The target is the E3 ubiquitin-protein ligase makorin (MKRN) from Arabidopsis thaliana.

Target sequence: MSDRILCKFFVHGSCLKGENCEFSHDSKDPPNNVCTFYQKRICLYGSRCRYDHVRAASNLPLSSDSESLDRSISTTPSRHLQQQGDNNDGDKSSNVYCIHPREYPICSFAAAGDCPRGNQCPHMHGDLCNTCGKKCLHPFRPEEREEHTKECEKKQKHIEALKQSQDIECSVCLDRILSKATPGERKFGLLTECDHPFCIQCIRNWRSSAPVSGMDVNSTLRACPICRKLSYFVVPSVVWYSSPEEKKEIIDIYKAKLRSIDCKHFNFGNGNCPFGASCFYKHAYSDGHLEEVVLRHLGSQEGETVITDSIRLSEFLGGLQIF

Starting minibinder sequence: SKVTIVVTVEGDPEELKRIASSLRFLARKLGLTVEVRIETDGKTITVRVEGSPEEVAYFLMLLEMVAKKYGAKVTVEIDGEKISLDEWIKRWEEG

All structures here are computed, so every effect on binding is a prediction rather than a measurement.

## Trial 1: Leucine at 58

Problem: What does Y58L, in the binder's second helix, do to the starting design?

Solution: Predicted binding is sharply reduced. Y58 rests against the target's W206, T220, P225 and R228 and hydrogen-bonds to the P225 backbone. With leucine, the binder has no reliable placement, perhaps because the smaller side chain supplies neither a ring nor a hydrogen bond donor. The starting design remains the template, the best design so far.

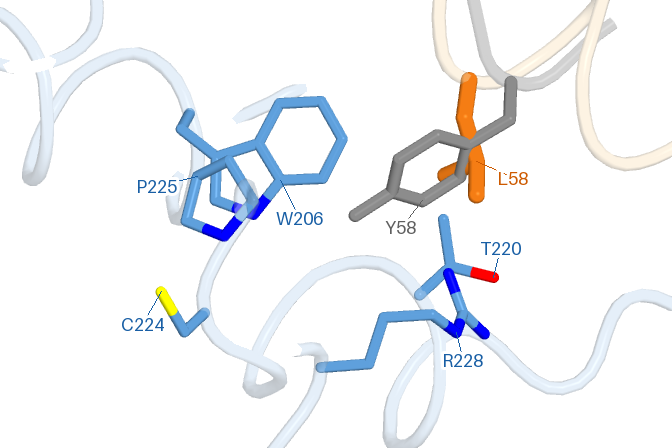
Y58L near target W206, T220, P225 and R228, with the old side chain gray, the new one orange and target residues blue. Throughout, dashed lines are the polar contacts of just the one model drawn; the text counts only contacts that most of the models share.

## Trial 2: Glutamine at 58

Problem: How does a polar replacement, Y58Q, fare?

Solution: The modelled interface deteriorates badly, and the binder's position is again uncertain. Glutamine can donate a hydrogen bond, so that ability alone seems insufficient without a broad ring against the target's W206 and P225. The template keeps Y58.

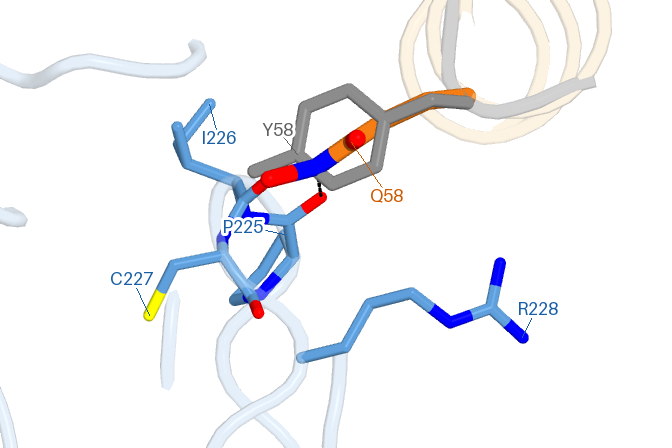
Y58Q with target P225, I226, C227 and R228, the old binder superimposed on the new pose.

## Trial 3: Tryptophan at 58

Problem: What happens with Y58W?

Solution: Predicted binding is improved. Tryptophan keeps tyrosine's contacts, including the hydrogen bond to the target's P225 backbone, and also reaches target A223. Together, these replacements suggest that the site favors a large aromatic side chain bearing a donor. W58 enters the template.

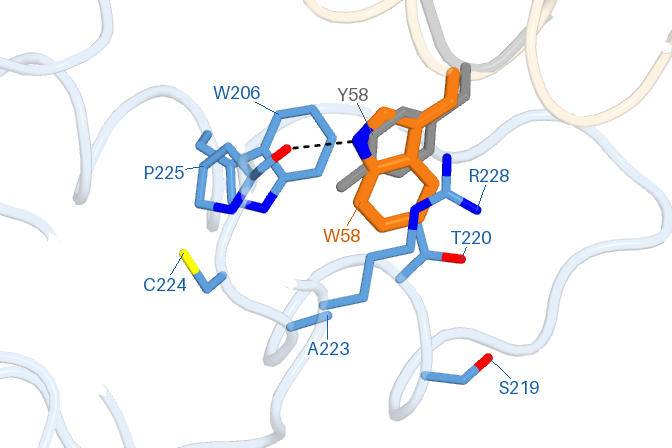
Y58W among target W206, T220, A223, P225 and R228.

## Trial 4: Positions 25 and 55

Problem: What comes of pairing F25Y in the first helix with E55Q in the second?

Solution: Predicted binding is greatly reduced, and neither replacement is kept. In the template, F25 lies against the target's S171 and L174, while E55 grazes its R228. The variant has no dependable docking arrangement. Burying a new hydroxyl or removing a charge near arginine could each be costly, but this pair cannot separate them.

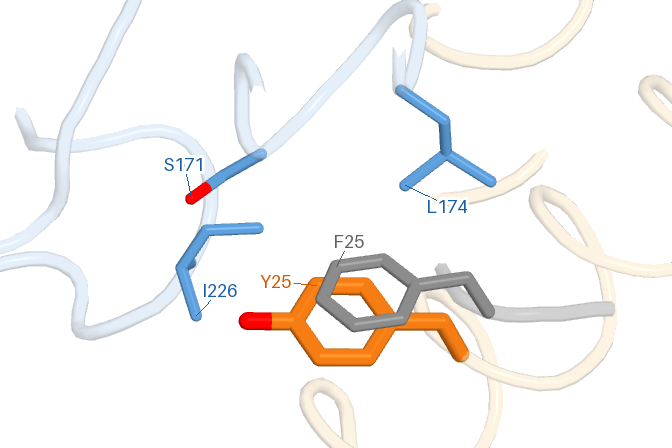
F25Y beside target S171, L174 and I226.

## Trial 5: Positions 62 and 92

Problem: How does the template respond to L62V in the second helix and W92F in the third?

Solution: The modelled interface deteriorates severely, so the template stands. L62 contacts the target's W206 and P225, and W92 contacts its V212. With both side chains smaller, no convincing complex emerges. Lost hydrophobic packing at either site is a plausible cause.

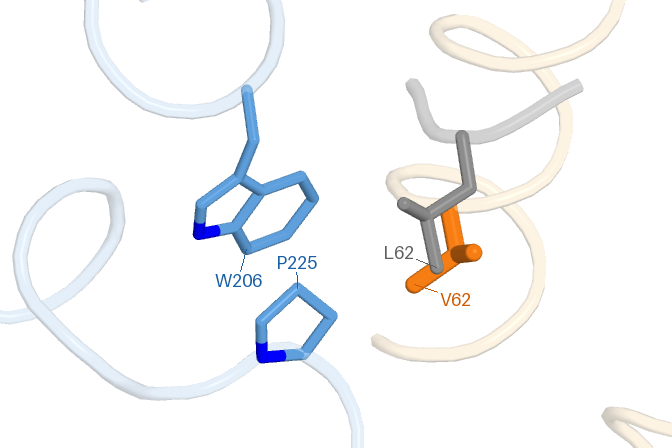
L62V next to target W206 and P225.

## Trial 6: Positions 55 and 92

Problem: What if E55Q and W92F are combined?

Solution: Predicted binding is reduced, and the pair is dropped. Q55 still skims the target's R228, F92 still meets its V212, and binder E93 gains contact with V212, so the contacts do not explain the decline. The loss is milder than in trials 4 and 5, suggesting that F25Y and L62V contribute to those results.

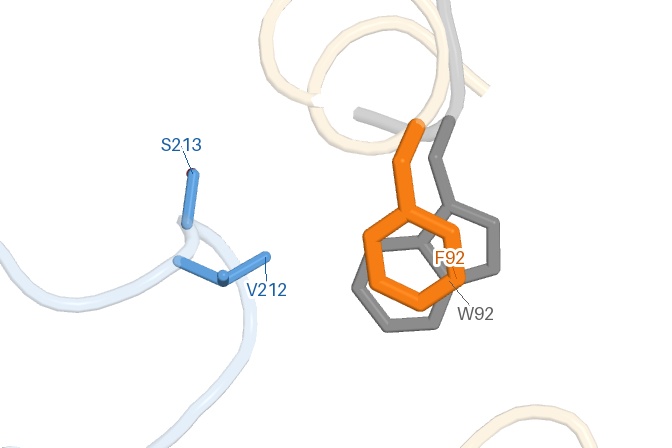
W92F beside target V212 and S213.

## Trial 7: Positions 21 and 92

Problem: What is the effect of S21R, in the first helix, together with W92Y?

Solution: The modelled interface improves. Where S21 only brushes the target's L174, R21 lies against it and forms a salt bridge with target E169. Y92 lacks tryptophan's steady contact with target V212, though binder E93 gains one. Arginine's length and charge offer a reasonable explanation, but neither replacement is tested alone. Both join the template.

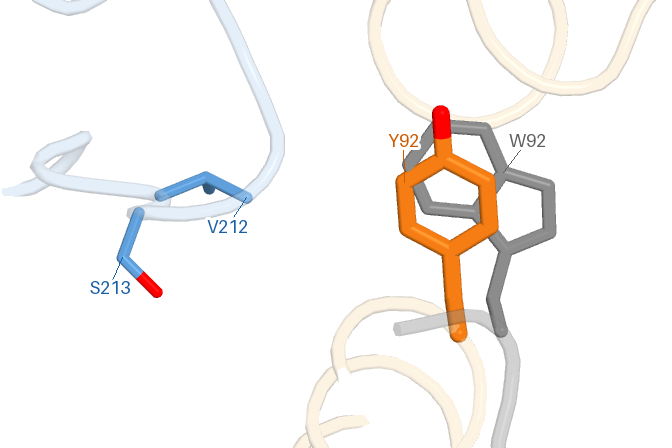
W92Y beside target V212 and S213.

## Trial 8: Positions 25 and 66

Problem: Where does F25S lead when paired with V66W in the second helix?

Solution: Predicted binding is strongly reduced, leaving the template as it is. The binder can no longer be placed with confidence. Serine removes the ring that covers the target's S171 and L174, while tryptophan adds bulk where V66 lightly touches target V172. A gap, crowding or both could be responsible.

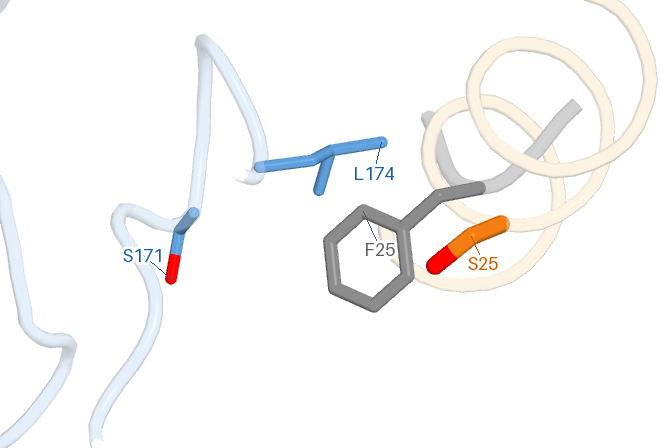
F25S near target S171 and L174.

## Trial 9: Positions 26 and 65

Problem: What follows from L26M in the first helix and M65L in the second?

Solution: The modelled interface deteriorates slightly, and neither is retained. L26 grazes the target's S171, V172 and I226, whereas M26 settles against V172. L65 preserves methionine's contacts with target V172, N205 and W206. Nearby packing increases, but binder S22 loses its hydrogen bond to the target's C173 backbone, which may outweigh those gains.

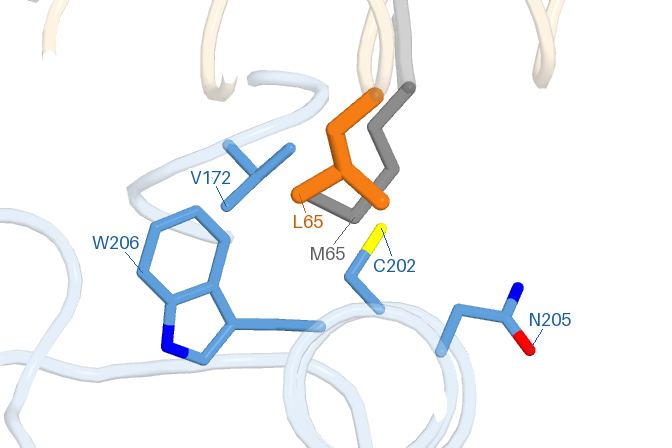
M65L among target V172, C202, N205 and W206.

## Trial 10: Positions 18 and 65

Problem: How does M65L fare alongside R18K in the first helix?

Solution: Predicted binding is essentially unchanged, so the template stays. Neither R18 nor K18 steadily engages the target here, and L65 again keeps methionine's partners. Binder Y70 gains contact with target C173, and binder E93 a hydrogen bond to the target's V212 backbone, without net benefit. Leucine appears tolerable at 65.

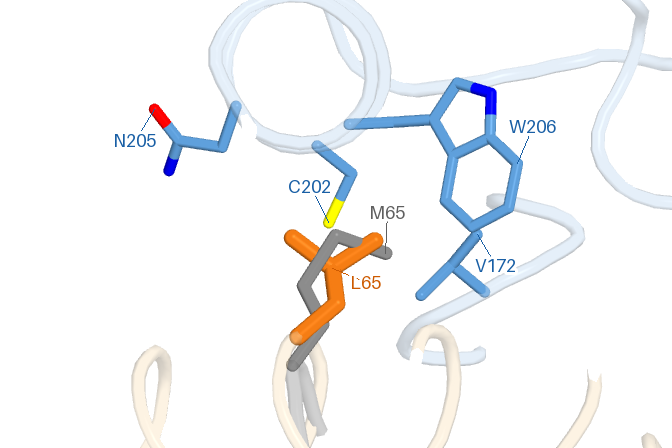
M65L with target V172, C202, N205 and W206.

## Trial 11: Positions 33 and 65

Problem: What do T33K, in the first helix, and M65I do together?

Solution: Predicted binding is slightly improved. I65 holds the target's N205 and W206 but gives up its V172, which binder L62 and V66 now contact. Binder K69 also gains a salt bridge with target D175. T33 has no steady partner, while K33 sits near the target's similarly charged R228. The surrounding gains may offset that repulsion, though neither replacement can be credited separately. Both are carried forward.

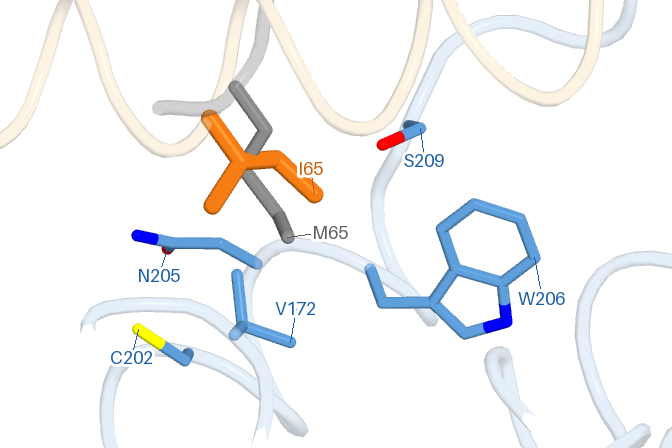
M65I among target V172, C202, N205, W206 and S209.

## Trial 12: Glutamine at 55

Problem: What does E55Q do on its own?

Solution: The modelled interface deteriorates a little. In this template, E55 forms a salt bridge with the target's R228, which neutral glutamine scarcely reaches. Elsewhere, the bridge to target D175 passes from binder K69 to R18. The negative charge at 55 seems modestly useful, and E55 stays.

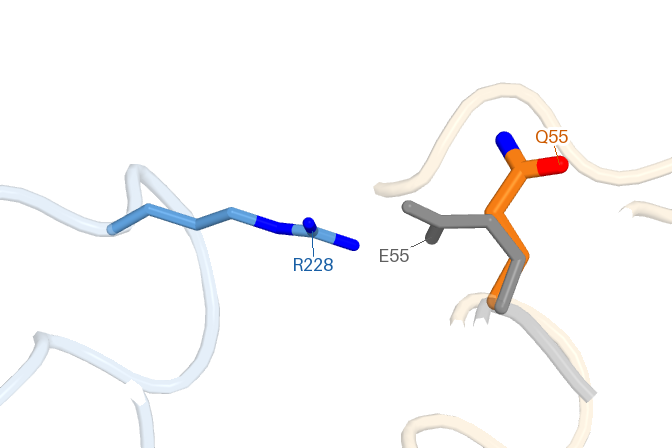
E55Q next to target R228.

## Trial 13: Positions 65 and 69

Problem: What results from I65S and K69R, both in the second helix?

Solution: Predicted binding is reduced, and the pair is set aside. S65 hydrogen-bonds to the target's N205 but gives up isoleucine's packing against N205 and W206. R69 trades lysine's contacts with target C173 and D175 for a hydrogen bond to target Q201, while binder R21 takes up a bridge to D175. The new polar contacts apparently do not repay the losses.

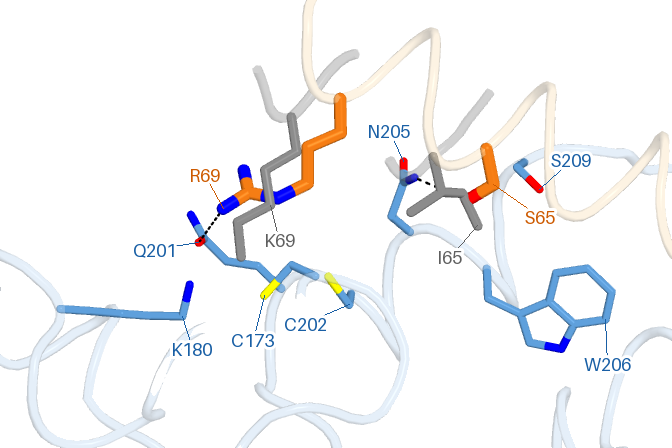
I65S and K69R near target C173, K180, Q201, N205 and W206.

## Trial 14: Positions 33 and 69

Problem: What happens when K33T accompanies K69D?

Solution: The modelled interface deteriorates sharply, and neither is adopted. T33 removes the like-charge pairing with the target's R228. D69 hydrogen-bonds to target N205 but loses the contact with target C173 and the bridge to D175. Packing against target V172 and I226 also slips. An acid near D175 may be unfavorable, although this trial does not isolate it.

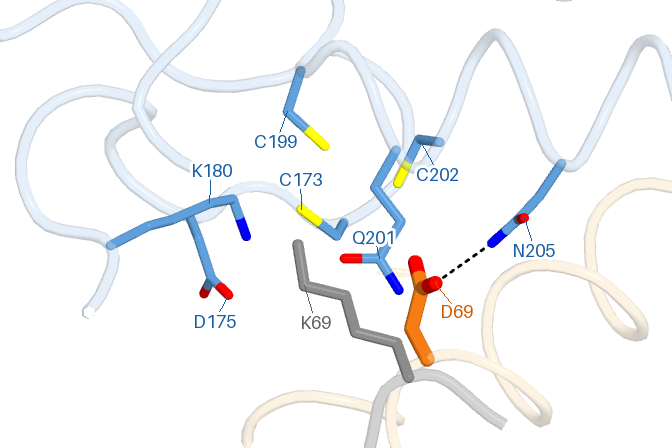
K69D near target C173, D175, K180 and N205.

## What the predictions favor

The best design comes from trial 11 and carries S21R, T33K, Y58W, M65I and W92Y. Its predicted binding is greatly improved over the start, with moderate confidence in the modelled interface.

Final sequence: SKVTIVVTVEGDPEELKRIARSLRFLARKLGLKVEVRIETDGKTITVRVEGSPEEVAWFLMLLEIVAKKYGAKVTVEIDGEKISLDEWIKRYEEG

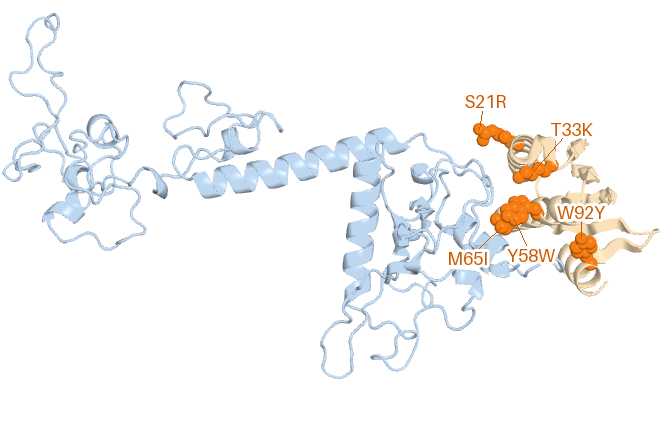
The final complex, with the target pale blue, the binder pale orange and side chains that differ from the start as orange spheres.

The clearest preference is for a large aromatic donor at binder position 58, with tryptophan the best tried, lying against the target's W206 and hydrogen-bonding to its P225 backbone. Binder M61, L62, I65 and V66 extend the hydrophobic surface across target W206 and V172, while binder F25 covers target L174 and binder Y92 meets target V212 in the final model.

Around this core, the predictions favor complementary charges: binder R21, E55 and K69 pair with target E169, R228 and D175, respectively. Binder S22 and Y70 add hydrogen bonds to the target's C173 backbone.

The predictions argue strongly against leucine or glutamine at 58, and mildly against neutralizing 55. On the less direct evidence of paired replacements, they also disfavor tyrosine or serine at 25, valine at 62, serine at 65, tryptophan at 66 and aspartate at 69.